# Shaping a minibinder against an ArsR-type helix-turn-helix protein

The starting design was a 73-residue minibinder that laid two helices against a largely helical surface of its target, an HTH arsR-type domain-containing protein from Thioclava pacifica. All structures and outcomes described here were computed, and none was measured in an experiment.

Target sequence: MRILEAQEPKWRRMLLSVLSALAEPTRLEAMRLLRDGNEHCVCELMERIGATQSRMSRHMRVLKDAGLVIDRRDRQWVRYRLNPTMPAEIALVLEAIVRVGSANDRSAA

Starting design: NEDEMSKEDMALVYAIVAIFGDIATVLNASAKEVKKFFKKIMKFIKNKGDKKLVKILEFYFKRLIKKFEEEAQ

Co-folded model of the target and the binder:
């Protein structure tokens, strides 16, 4: 009898992790910039968003730990892009979130 | 215990409320766009069969969207 095995399902932890990672203005904007599917240097993210290197690195760590981005070391820089092996269900949720409010990023000015 | 919001339920509600605020504020989203986002989250949760969480989120979403519609006036 396993009825009282009511521990949190893996999908709930994954969803919580993703939503918590996106529920921060800097990280949300970073994900919007990464939506083009290209690699972006952390320096570019700092400039576009207006965050210090230490804060940007911390934010990108959170996104990476949530499975939303991957990094690649390129000499003295770190480059980020969307995680290509993101679960499809999570990818659909992310797309819905980052498309909201800006069909053309121009409204962000 | 099971009739009250669990710690895990509260964490999900809080995360959704927080990102809802960020979407409305940072992304300058319309109420229609915010509803579309919420519907996608709800569909995901419904497909996982968690009817209790769906009811909790619908309760909080109704309150949140009402506030945003009032402020957009």
């Amino acid at each position: 009898m396993r009825i009282l095995e009511a521990q949190e399902p893996k999908w709930r932890r994954m969803l919580l992790s993703v939503l918590s990672a996106l529920a921060e203005p800097t990280r949300l904007e970073a994900m919007r910039l990464l939506r083009d599917g290209n690699e972006h240097c952390v320096c570019e993210l700092m400039e576009r968003i207006g965050a210090t290197q230490s804060r940007m690195s911390r934010h990108m760590r959170v996104l990476k730990d949530a499975g939303l981005v991957i990094d690649r070391r390129d000499r003295q820089w770190v480059r980020y892009r969307l995680n290509p092996t993101m679960p499809a269900e999570i990818a659909l949720v992310l797309e819905a979130i980052v498309r909201v409010g800006s069909a053309n990023d121009r409204s962000a000015a | 215990n099971e009739d009250e919001m669990s710690k895990e339920d509260m964490a999900l509600v809080y995360a959704i409320v927080a990102i809802f605020g960020d979407i409305a504020t940072v992304l300058n989203a319309s109420a229609k766009e915010v509803k579309k986002f919420f519907k996608k989250i709800m569909k995901f949760i419904k497909n996982k069969g968690d009817k209790k969480l769906v009811k909790i989120l619908e309760f909080y979403f109704k309150r949140l969207i009402k506030k945003f519609e009032e402020e957009a006036q």

Binder helix 1 ran along target L15, L16, L19, L22 and A23, continuing to P25 and L28. Helix 2 covered target V93, A96, I97 and V100, and set its own F44 among target W11, L15, E89, I90 and V93. Salt bridges bordered this nonpolar surface, joining binder D9 and D50 to target R12, and binder K48 to target E89.

Each design was made from, and compared with, the best one so far, called the reference. Mutations always refer to the binder.

## The nonpolar faces of the two helices

The first design combined D22L and I23Y in helix 1 and was predicted to diminish binding. Binder D22 had hydrogen-bonded to the backbone of target E24 and touched P25, while binder I23 had rested against target I97 and V100. The variant could not be placed reliably. A lost hydrogen bond or an oversized ring might have been responsible, but the two were not tested separately.

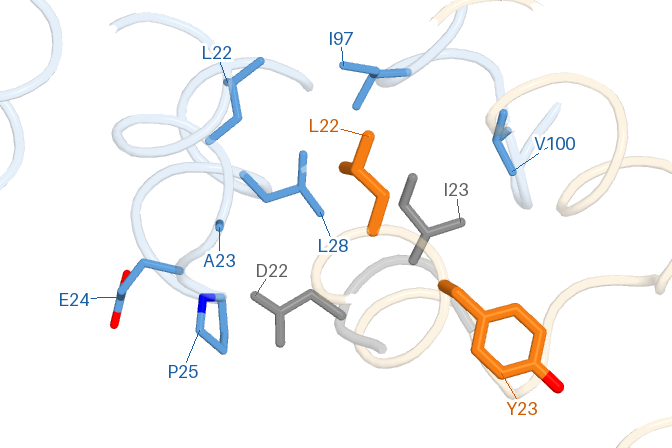
D22L and I23Y overlaid on the earlier pose near target E24, P25, I97 and V100, with old side chains gray, new ones orange and target residues blue. Throughout, dashed lines are the polar contacts of just the one model drawn; the discussion ignores those that don't recur across predictions.

I45H, in helix 2, was disfavored by the calculation. The isoleucine had lain against target W11 and L15, and no dependable pose emerged with histidine. A polar ring probably suited this greasy patch poorly.

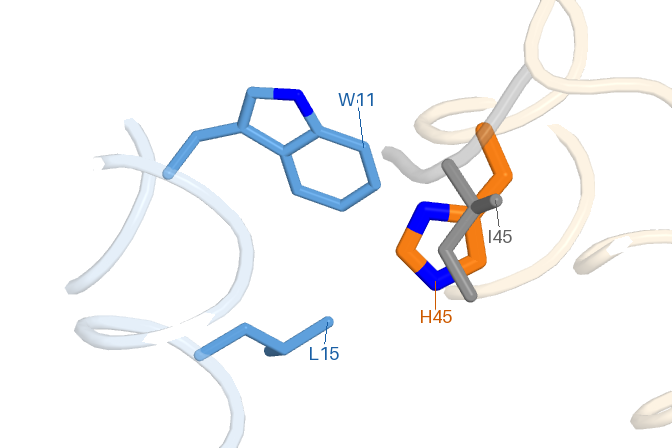
I45H overlaid on the earlier pose, beside target W11 and L15.

F37I, also in helix 2, was predicted to boost binding greatly. Phenylalanine had contacted target I97, whereas isoleucine reached both A96 and I97. Elsewhere, binder I23 gained target L19 and L22, and binder L53 met target W11, suggesting that the smaller side chain let the surfaces settle together. This design became the reference.

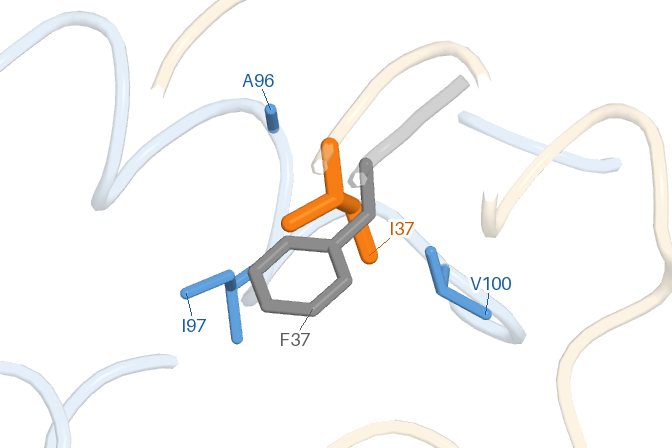
F37I with target A96, I97 and V100.

## The charged rim

Pairing E33L in helix 2 with D50N in the following loop was strongly disfavored by the calculation. Leucine kept the contact with target V100 and removed a negative charge near target D105. Asparagine, however, lost both the salt bridge to target R12 and the packing against W11, and the pose shifted. The loop's losses offered the likelier explanation, although neither mutation was isolated.

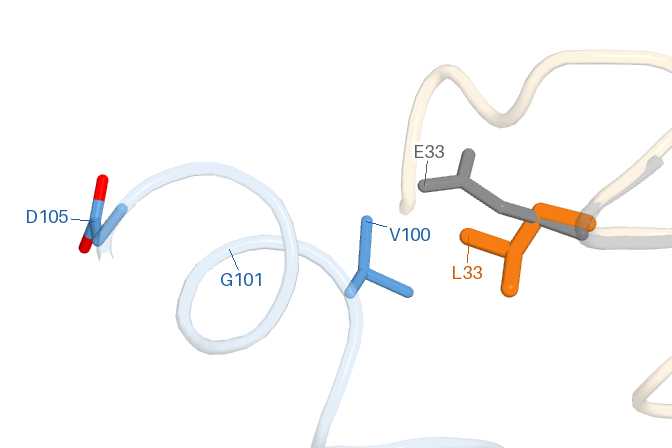
E33L near target V100, G101 and D105.

Together, K48M and D50Y were predicted to diminish binding sharply. Both new side chains still touched target W11, but the salt bridges to target E89 and R12 disappeared. Nonpolar contact apparently could not replace charge pairing here.

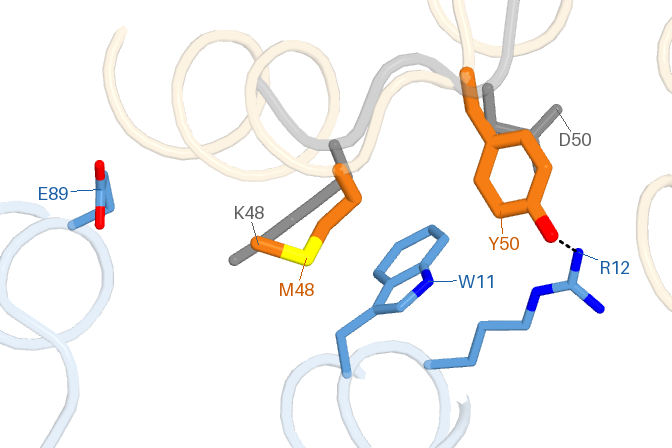
K48M and D50Y around target W11, R12 and E89.

The single mutation K48W, at the end of helix 2, was disfavored by the calculation. Tryptophan kept the contact with target W11 and added a backbone hydrogen bond to it, but gave up the salt bridge to target E89. That loss seemed to outweigh even the packing gained elsewhere, so the reference kept its charged residues.

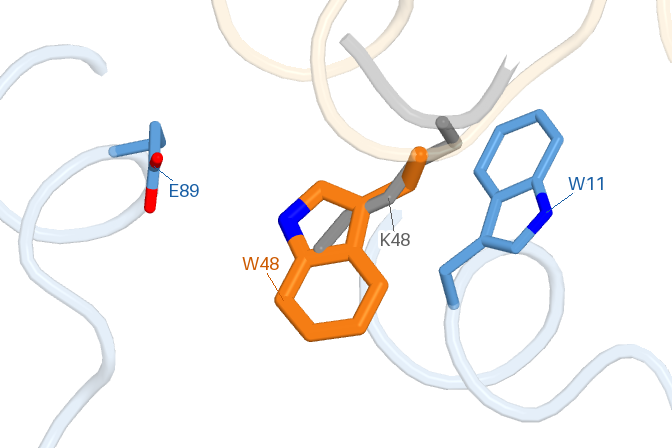
K48W beside target W11 and E89.

## The nonpolar core and its margins

In helix 1, L12F was predicted to boost binding. Leucine had touched target R12 and L16; phenylalanine retained both and reached W11, while binder I16 gained target L15 and L16. The broad ring probably filled this space more completely. L12F joined F37I in the reference.

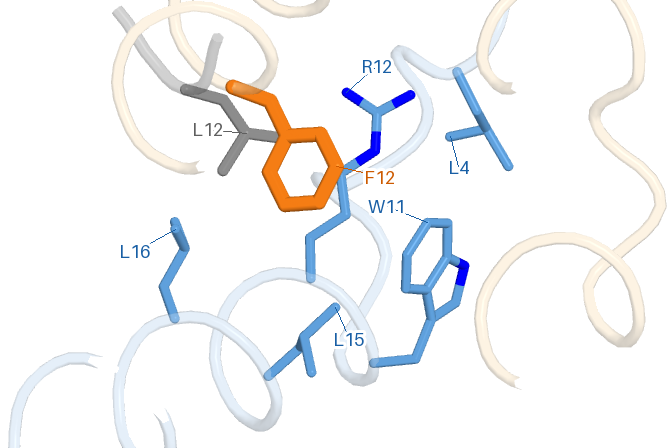
L12F among target W11, R12, L15 and L16.

V26A left predicted binding essentially unchanged. Alanine still touched target P25, suggesting that valine's extra methyl groups added little, although some helix 2 contacts with target V93 and A96 were lost. The reference kept valine.

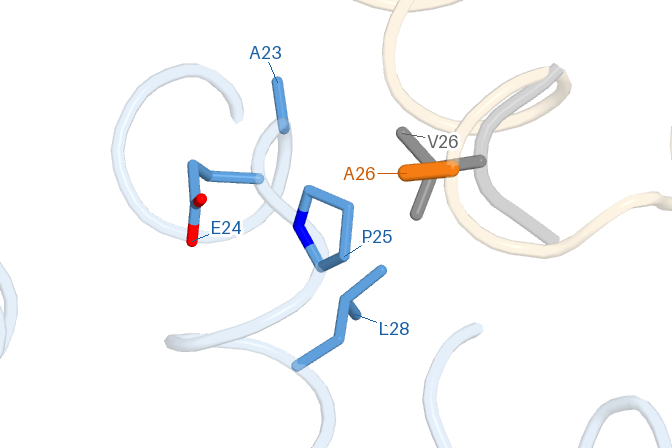
V26A near target A23, E24, P25 and L28.

I37L was neither favored nor disfavored by the calculation. Leucine met target A96 and I97 just as isoleucine had. The site appeared to accept either aliphatic shape more readily than the original aromatic ring, and isoleucine stayed.

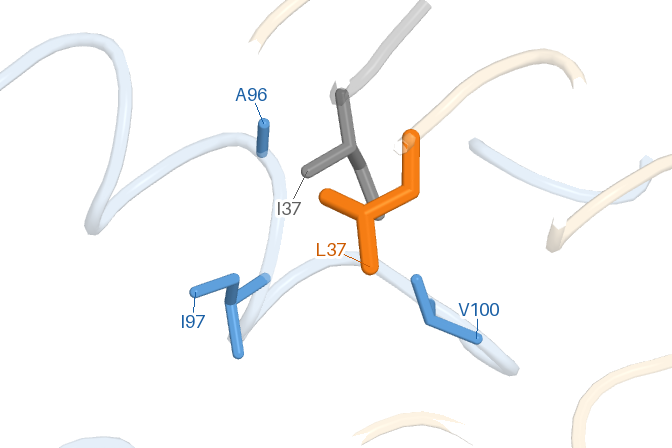
I37L with target A96, I97 and V100.

Lengthening a helix 2 amide through N47Q made no appreciable difference to predicted binding. Glutamine preserved both the hydrogen bond and the packing with target E89, so the extra methylene seemed easy to accommodate. It was not carried forward.

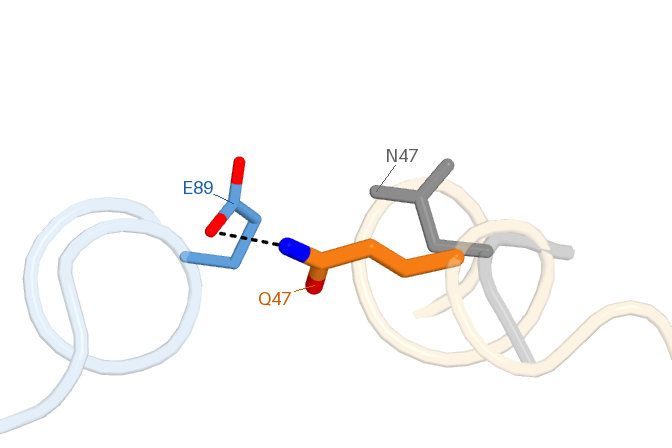
N47Q beside target E89.

With L27I, late in helix 1, predicted binding again held level. Both isomers contacted target L28, I97 and V100, implying that the position of the branch mattered little. Leucine was retained.

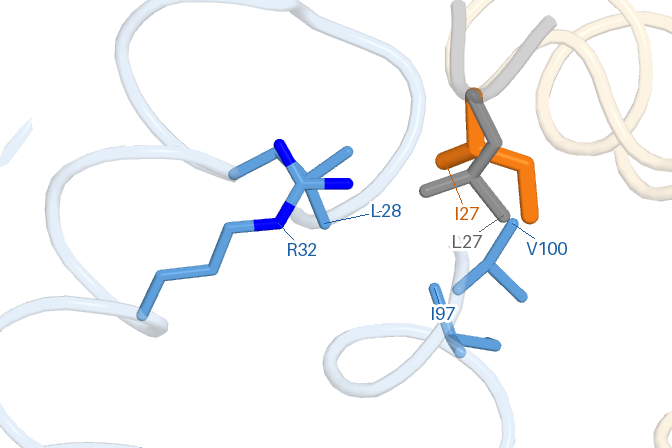
L27I among target L28, R32, I97 and V100.

## Helix 1 opposite target A23

I23P was heavily disfavored by the calculation. In the reference, isoleucine had nestled against target L19, A23 and I97; the proline variant had no trustworthy placement. Proline lacks the amide hydrogen needed for helical hydrogen bonding, so it may have distorted helix 1 as well as removing packing.

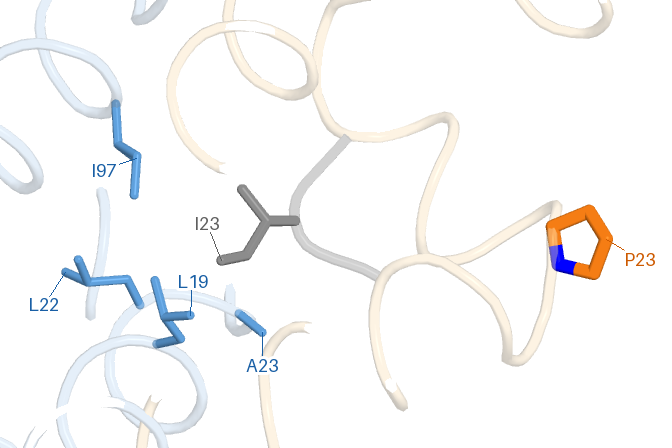
I23P overlaid on the earlier pose, near target L19, L22, A23 and I97.

The combination of A18K in helix 1 and S30P in the connecting loop was favored by the calculation. Neither original residue had made steady contact with the target. Lysine now touched target A23, while proline remained without a partner. The pose shifted, bringing binder E8 against target L16 and into a salt bridge with R12, though also near the like charge of target E8. Binder F12 lost target W11, and binder I16 lost target L15 and L16. The lysine contact, a stiffer loop or both could have helped, and the two mutations entered the reference together.

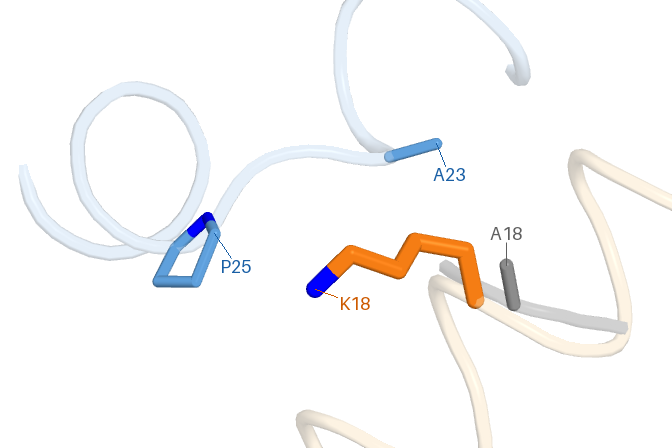
A18K near target A23 and P25, with the old binder overlaid on the new pose.

## Around target R12

D50E was predicted to leave binding about the same. Glutamate maintained the salt bridge to target R12 and the contact with W11, while the pose shifted and helix 1 exchanged several contacts. Alongside the designs containing D50N and D50Y, this suggested that negative charge mattered more than exact length. Aspartate remained in the reference.

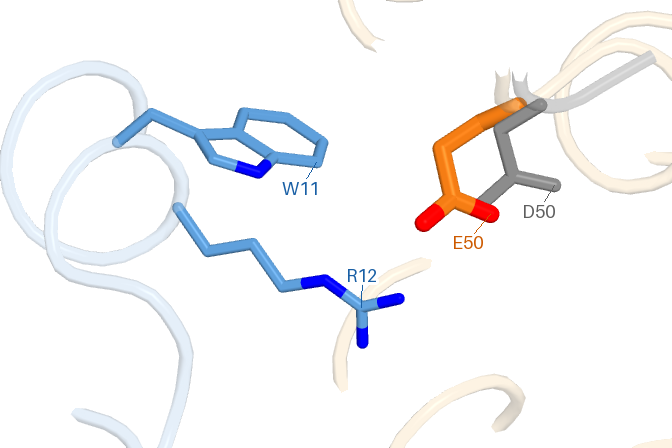
D50E beside target W11 and R12, with the old binder overlaid on the new pose.

F12I was predicted to diminish binding substantially. In the reference pose, phenylalanine had spanned target R12, L15, L16 and L19, but isoleucine reached only L16. The shorter, beta-branched side chain seemed unable to cover the patch, consistent with the earlier preference for phenylalanine over leucine.

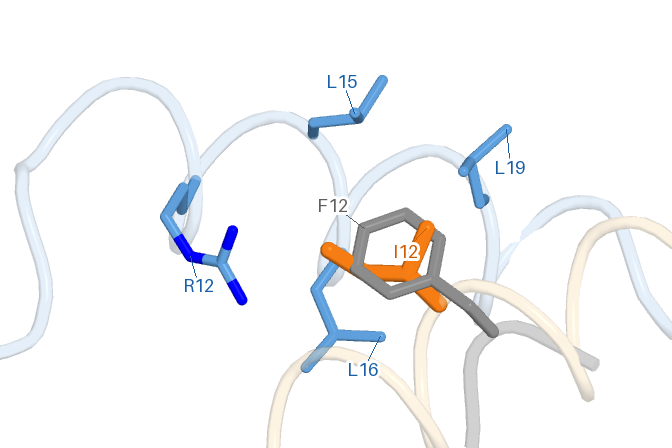
F12I among target R12, L15, L16 and L19.

## Helix 2 opposite target A96

The calculation was indifferent to K40V. Lysine had only grazed target A96, whereas valine sat against L92, V93 and A96. However, the pose moved and binder E8 lost its salt bridge to target R12, so gains and losses may have cancelled. The mutation was not adopted.

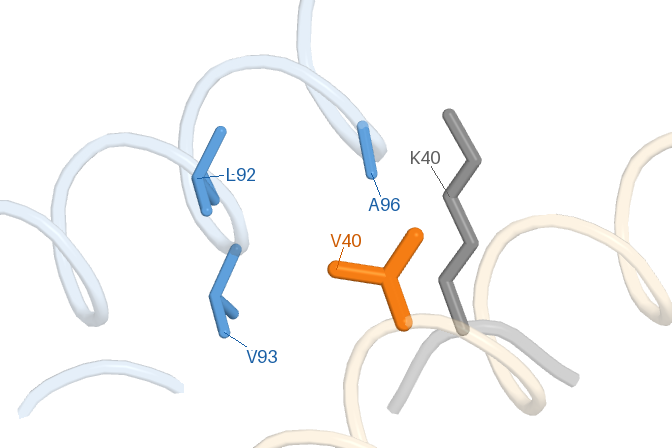
K40V near target L92, V93 and A96, with the old binder overlaid on the new pose.

## The whole interface

The best design carried L12F, A18K, S30P and F37I. It was strongly favored over the start by the calculation, and its interface was predicted with confidence.

Final design: NEDEMSKEDMAFVYAIVKIFGDIATVLNAPAKEVKKIFKKIMKFIKNKGDKKLVKILEFYFKRLIKKFEEEAQ

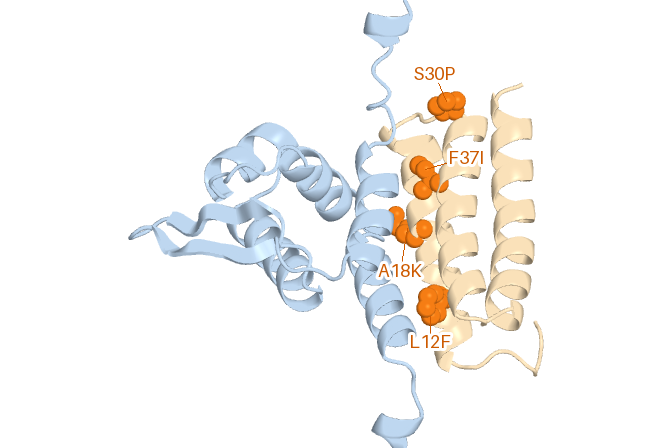
The final complex, with the target pale blue, the binder pale orange and side chains that differ from the start shown as orange spheres.

For this target, the predictions favored two helices with nonpolar side chains sized to their sites. Binder position 12 did best with an aromatic ring across the patch around target L16, whereas position 37 preferred isoleucine or leucine against target A96 and I97. Binder I23 and I45 belonged to the same nonpolar face, as did I19, I41 and F44, which were never varied. Binder K18 and P30 were supported only as a pair.

At the rim, the predictions favored an acidic residue at binder position 50 facing target R12, and lysine at position 48 facing target E89. Binder positions 26, 27, 40 and 47 tolerated the substitutions tried without benefiting. The changes to avoid, by the same predictions, were neutralizing those rim charges, putting proline at position 23 or histidine at 45, combining D22L with I23Y, shrinking the side chain at 12, and restoring phenylalanine at 37.